# A minibinder on the loops of a lipocalin

The binder covers a patch of loops, strand residues and a short helical stretch on a lipocalin/cytosolic fatty-acid binding domain-containing protein from Silvanigrellaceae. This surface mixes aromatic and aliphatic side chains with polar and charged ones.

Target: MIKYLKFTLYPFITCFSPIIHSQEAVANDLIASEFKFDITRYLGTWHEQARLETTFQKNCDSSRAHYSLNNDGSIKVLNTCNRLDGSSNDIIGRAKIDSKDPSGRNLIVSFNFITDIINFFRGVNYSIYYIDKYYKYAIVGTPQKDMLWILTREKMIQSETLEKLINSAKDFGFDTSKIIYDKR

Starting 67-residue minibinder: GITKLDVLDTLEEFLKRKGQDPEELDREFAELREKARRGMSDMYLAMVVQGFVPQSEREEFIDELLS

A model of the two together, with the target as the first chain:
Amino acid sequence: MIKYLKFTLYPFITCFSPIIHSQEAVANDLIASEFKFDITRYLGTWHEQARLETTFQKNCDSSRAHYSLNNDGSIKVLNTCNRLDGSSNDIIGRAKIDSKDPSGRNLIVSFNFITDIINFFRGVNYSIYYIDKYYKYAIVGTPQKDMLWILTREKMIQSETLEKLINSAKDFGFDTSKIIYDKR
Amino acid sequence: GITKLDVLDTLEEFLKRKGQDPEELDREFAELREKARRGMSDMYLAMVVQGFVPQSEREEFIDELLS
């Protein structure tokens, strides 16, 4: 019994898993015309592995984002900050895809009252710089690159995978010297 | 129009009136103003305002900003 499980496991695991995913998704600007981003596959929960330091997340020990559809076709954005003392808080926003962008990776995110009054979110302010073809790993940030989030479906990932994602963010032009790692 | 520095000035004054520590605010807002001068995204500024001003006080803050 144990012998056939051993044979099945070796060939499939060693040949195809991690290298293919990261290489294909990084090729967005290299004309990967067969990959089409599908926002419905982007929905659900994403765990933050790392971010650039910001004043508004200074006391956040771990974060996650949840994206779901609203009845009007916009995307509900639920960002959750958890702290080691067990406290938490949520921030709710709304997003839509920039209709002028055929990639579908550039979003216009608005957060409640402040965006409607002072008109800060008139254009694209959330870009998906990297998403793998299985929707497990994402590098997202602002067009100005002053905000960055490394997002993954799994809460726990290998440090080698995180290092590759951070190096890819550096290649996109982010200043990774100010990276803050998620705690747990 | 209203600049990012105008928003930060109003925000700091607002928070001092609400009783937050003026020395801590002066340090934090010096860094924020420097970032705004070098280049700050609209998203970054909006998240700063949202993080400092609780939802119940946002209308009051907006009224002060526009006055």

All structures and outcomes here come from computation, and none from a binding experiment. Every change is made in the binder, on the best design so far, called the current lead.

## Around the target's F120 and T55

Problem: What does D42Y, early in helix 3, do to the starting design?

Solution: Predicted affinity is essentially unchanged, so the start remains the current lead. Aspartate and tyrosine both lie against target F120, and the ring finds no new partner.

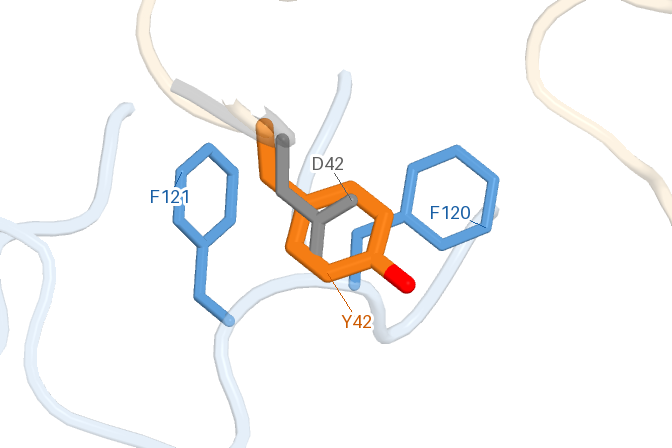
D42Y near target F120 and F121, with the old side chain gray, the new one orange and target residues blue. The close-ups each come from a single predicted structure, whose polar contacts are dashed; a bond that most other predictions lack is treated as absent in the text.

Problem: How do L15A, L32T and L66K, in helices 1, 2 and 4, fare together?

Solution: They are predicted to improve binding, and all three enter the current lead. T32 hydrogen-bonds to target T55, where leucine only packed, and K66 rests on target I117, which L66 hardly reached. Position 15 has no lasting contact either way. Pairing two threonines plausibly helps, but no change is tested alone.

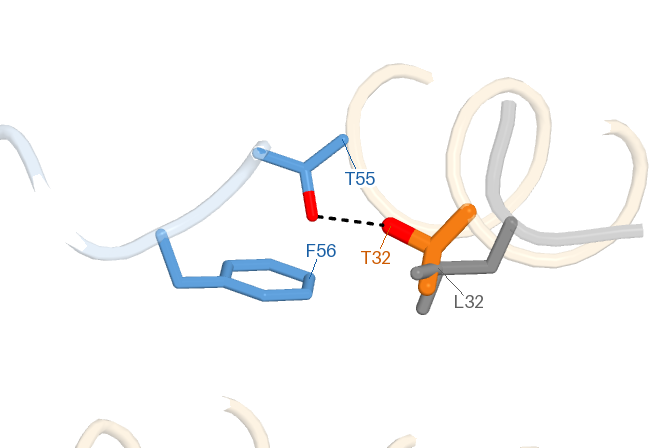
L32T beside target T55 and F56.

## The target's T54–C60 loop and D146

Problem: What happens with G51L in helix 3?

Solution: Predicted affinity increases sharply, making this the current lead. Glycine made no stable contact, whereas leucine sits against target K58, N59 and C60, probably filling empty space while also favoring the helix. Binder Q50 gains a hydrogen bond to the backbone of target N89, though binder M43 leaves target M147.

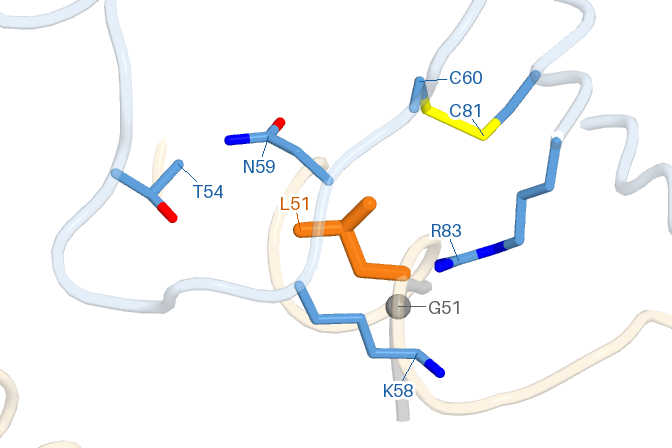
G51L with target T54, K58, N59, C60, C81 and R83.

Problem: What about V48Y, one turn earlier?

Solution: It is predicted to destabilize the complex greatly and is dropped. Valine nestles against target T54 and F56, while tyrosine meets T55 instead. The binder shifts, and its E28 loses target F56 and Q57. Despite some new packing elsewhere, the ring seems too large here.

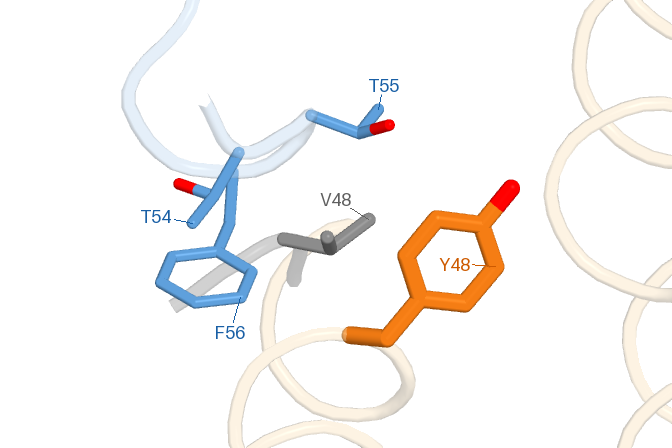
V48Y near target T54, T55 and F56.

Problem: How does K35R in helix 2 compare?

Solution: This design is predicted to bind much more weakly than the current lead. Lysine forms a salt bridge with target D146, but arginine only grazes D146 and T55. Three hydrogen bonds to target N89 also disappear. The charge is the same, so side-chain shape probably matters.

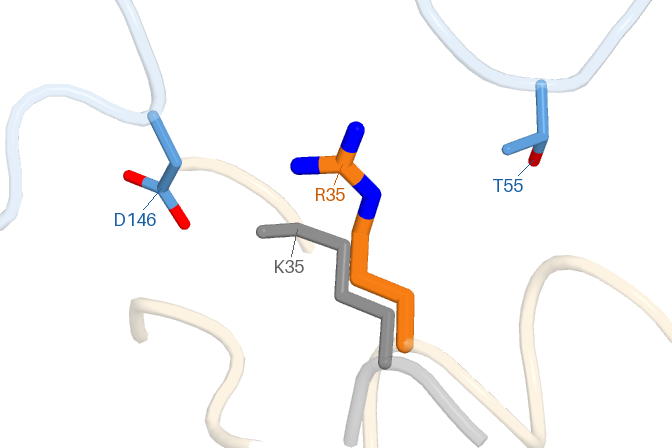
K35R with target T55 and D146.

## Helix 3 and its neighbors

Problem: What follows from E24Q, M47F and I62K, in helices 2, 3 and 4?

Solution: The trio is predicted to stabilize the complex and is carried forward. Q24 keeps glutamate's hydrogen bond to target Q57. F47 retains target M147 and trades F111 and W149 for R51, T54 and C60. K62 still lies along target F113 and I117 and adds a salt bridge to D116, using both its hydrocarbon stem and its charged tip. The individual contributions cannot be separated.

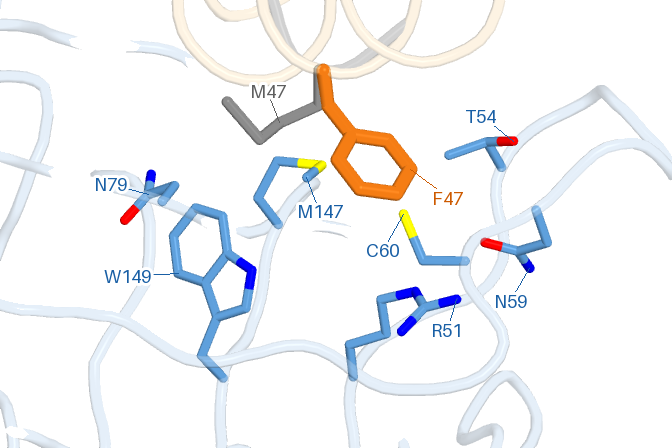
M47F among target R51, T54, N59, C60, N79, M147 and W149.

Problem: What do S41N in a loop, F47W in helix 3 and Q55R in helix 4 do?

Solution: Predicted affinity decreases steeply, and the current lead stays. The binder adopts a different pose, losing S41's hydrogen bonds to target D146 and Q55's to target N89 and D90. W47 leaves phenylalanine's site and just brushes target I114. Any of these larger side chains could be responsible.

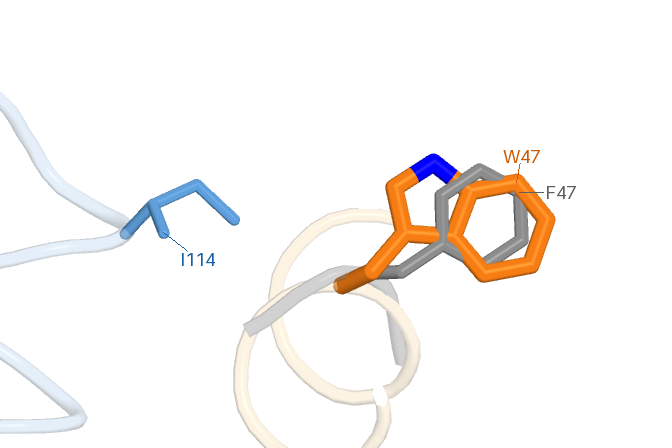
F47W near target I114, with the old binder laid onto the new pose.

Problem: How does the design fare with K4Q in helix 1, plus V53W and P54Q in the loop after helix 3?

Solution: The set is predicted to impair binding severely and is discarded. In the current lead, K4 touches target F120, V53's backbone hydrogen-bonds to target N89, and P54 skims that residue. The variant has no reliable pose, so its contacts offer no explanation.

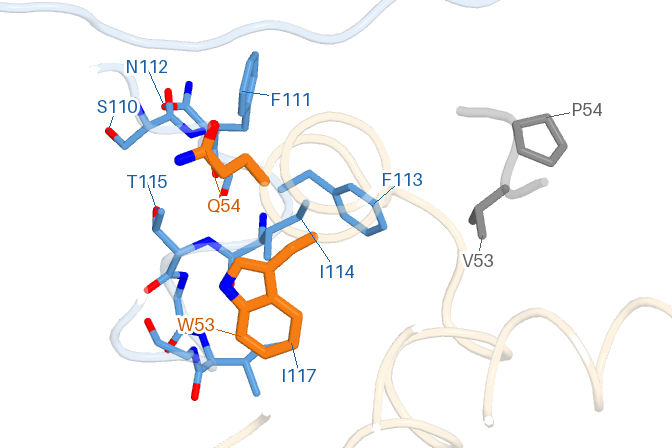
V53W and P54Q overlaid on the earlier pose, with target S110 through I118.

Problem: What is the effect of E28F, Y44E and R58L, in helices 2, 3 and 4?

Solution: Predicted affinity falls a long way, with no trustworthy pose, and none is kept. All three original side chains make hydrogen bonds and pack: E28 at target F56 and Q57, Y44 at T54, T55, D146 and M147, and R58 at N89, D90 and F113. Replacing them together may remove too many anchors.

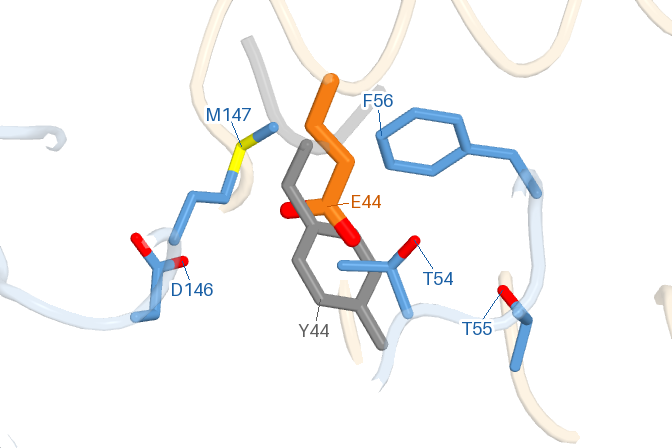
Y44E with target T54, T55, F56, D146 and M147.

## The loop leading into helix 3

Problem: What does G39K do in this loop?

Solution: It is predicted to bind far more weakly and is set aside. Glycine makes only glancing contact with target D146, and the variant cannot be placed with confidence. Contacts do not explain the loss, though the loop may need a backbone shape that glycine adopts easily.

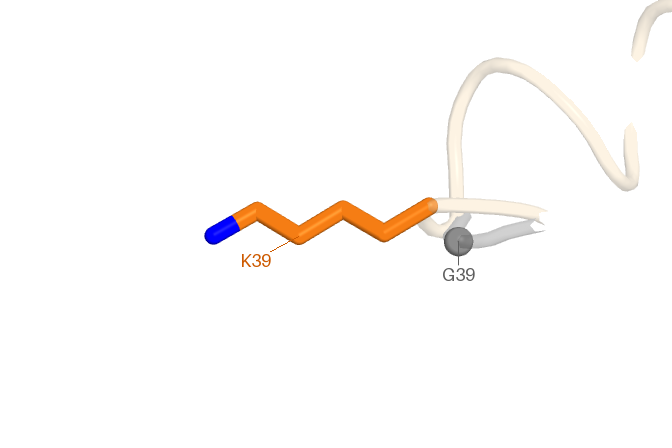
G39K overlaid on the earlier pose, with no target residue close enough to draw.

Problem: What about M40Y in the loop, with Y44L and A46G in helix 3?

Solution: These are predicted to destabilize the complex strongly, again without a dependable pose, so the current lead stands. M40 scarcely meets target D146. Leucine lacks Y44's hydrogen-bonding hydroxyl, and glycine removes the methyl that A46 sets against target F111 and F121. Either loss could contribute.

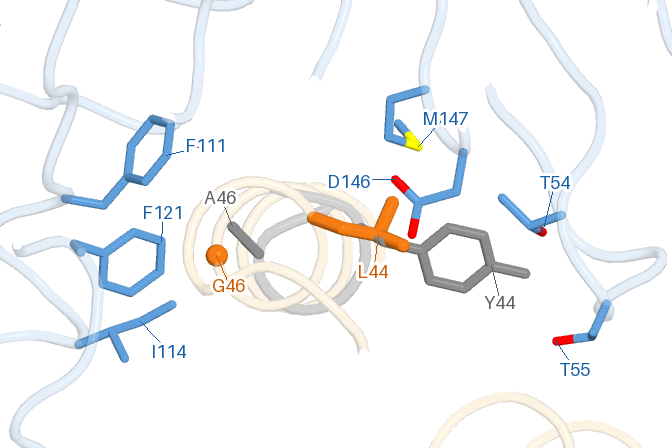
Y44L and A46G overlaid on the earlier pose, with target T54, T55, F111, I114, F121, D146 and M147.

## The face against the target's T55, F56 and Q57

Problem: How do E28Q, L51F and R58L perform together?

Solution: A large decrease in predicted affinity rules them out. Q28 stays on target F56 but loses the hydrogen bond to Q57's backbone. F51 keeps target K58 and swaps N59 for F56 and Q57. L58 holds target F113 but cannot replace arginine's bonds to N89 and D90. Packing seems a poor substitute for these polar links.

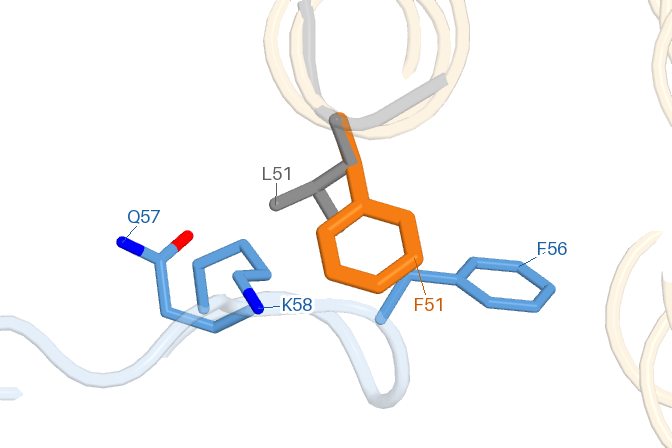
L51F with target F56, Q57 and K58, the old binder laid onto the new pose.

Problem: What happens with K4E, F47Q and K62E, in helices 1, 3 and 4?

Solution: The design is predicted to bind more weakly and is not retained. E4 lets go of target F120, and Q47 keeps only target M147 among the ring's partners. E62 loses target F113 and the salt bridge to D116, whose charge it now shares. The cost may be spread among them.

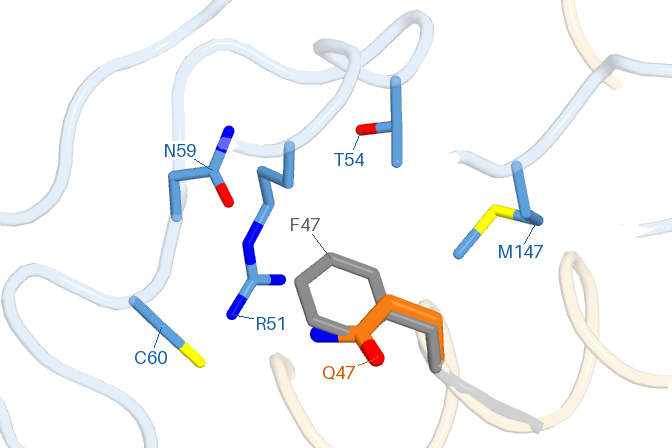
F47Q among target R51, T54, N59, C60 and M147.

Problem: What does E28P alone do in helix 2?

Solution: It is predicted to impair binding, leaving the current lead in place. Proline still touches target F56 but cannot hydrogen-bond to Q57's backbone, and it may distort the helix. Binder Q24 and Y44 also lose hydrogen bonds to target Q57 and T55, as in the design containing E28Q, suggesting that glutamate supports this network.

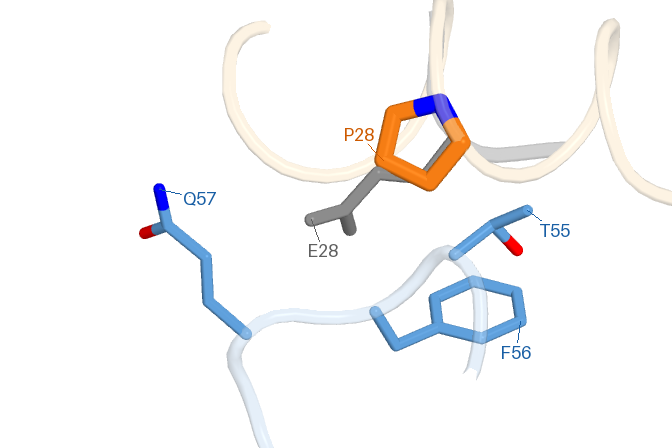
E28P beside target T55, F56 and Q57.

Problem: How do V7I, T32R and Y44E, in helices 1, 2 and 3, fare?

Solution: Predicted affinity decreases greatly, and the changes are dropped. I7 packs against target I118 and F120, where valine only grazed F120. R32 bonds to target T55's backbone but loses F56. E44 preserves the hydrogen bonds to T55 yet puts a negative charge near target D146, a likely repulsion. The binder shifts, and its Q24 and E28 lose target Q57.

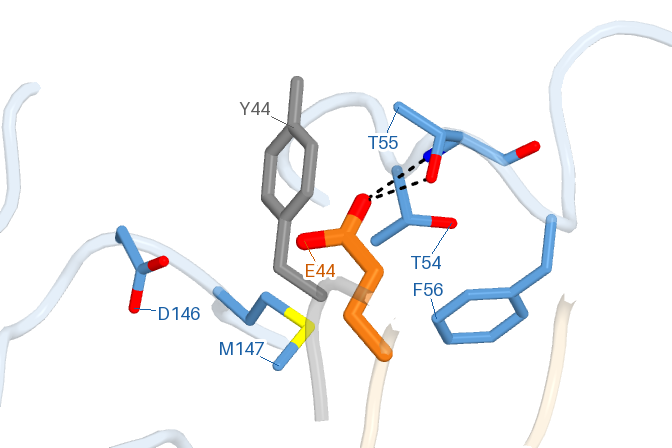
Y44E near target T54, T55, F56, D146 and M147.

## The whole interface

The best design carries L15A, E24Q, L32T, M47F, G51L, I62K and L66K. It has a confidently modelled interface and is predicted to bind much more tightly than the start.

Final sequence: GITKLDVLDTLEEFAKRKGQDPEQLDREFAETREKARRGMSDMYLAFVVQLFVPQSEREEFKDELKS

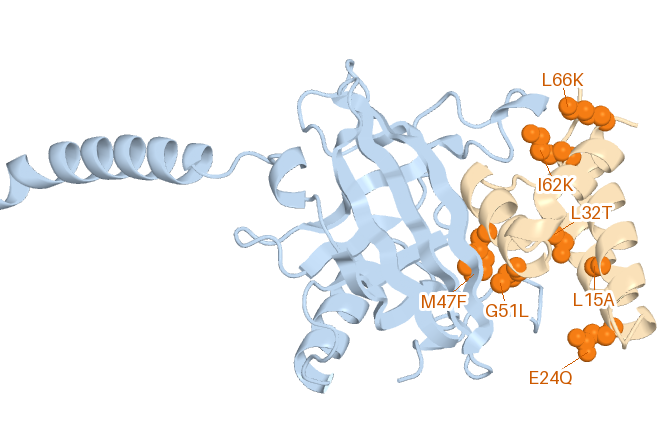
The final complex, with the target pale blue, the binder pale orange and changed side chains as orange spheres.

The predictions favor closely fitted hydrophobic side chains on helix 3: leucine at 51 against target K58 and N59, and compact valine at 48 against target F56. Around these, they favor lysine at 35 for target D146, glutamate at 28 for target Q57's backbone, and glycine at 39.

With less certainty, because they were changed only in groups, they favor phenylalanine at 47, tyrosine at 44 and threonine at 32 near target T54–F56. The same holds for serine at 41 beside target D146, glutamine at 55 and arginine at 58 for target N89 and D90, and lysine at 62 for target D116.

They argue against a bulky ring at 48, arginine at 35, lysine at 39 and proline at 28, and probably against acidic side chains facing the target's D116 or D146.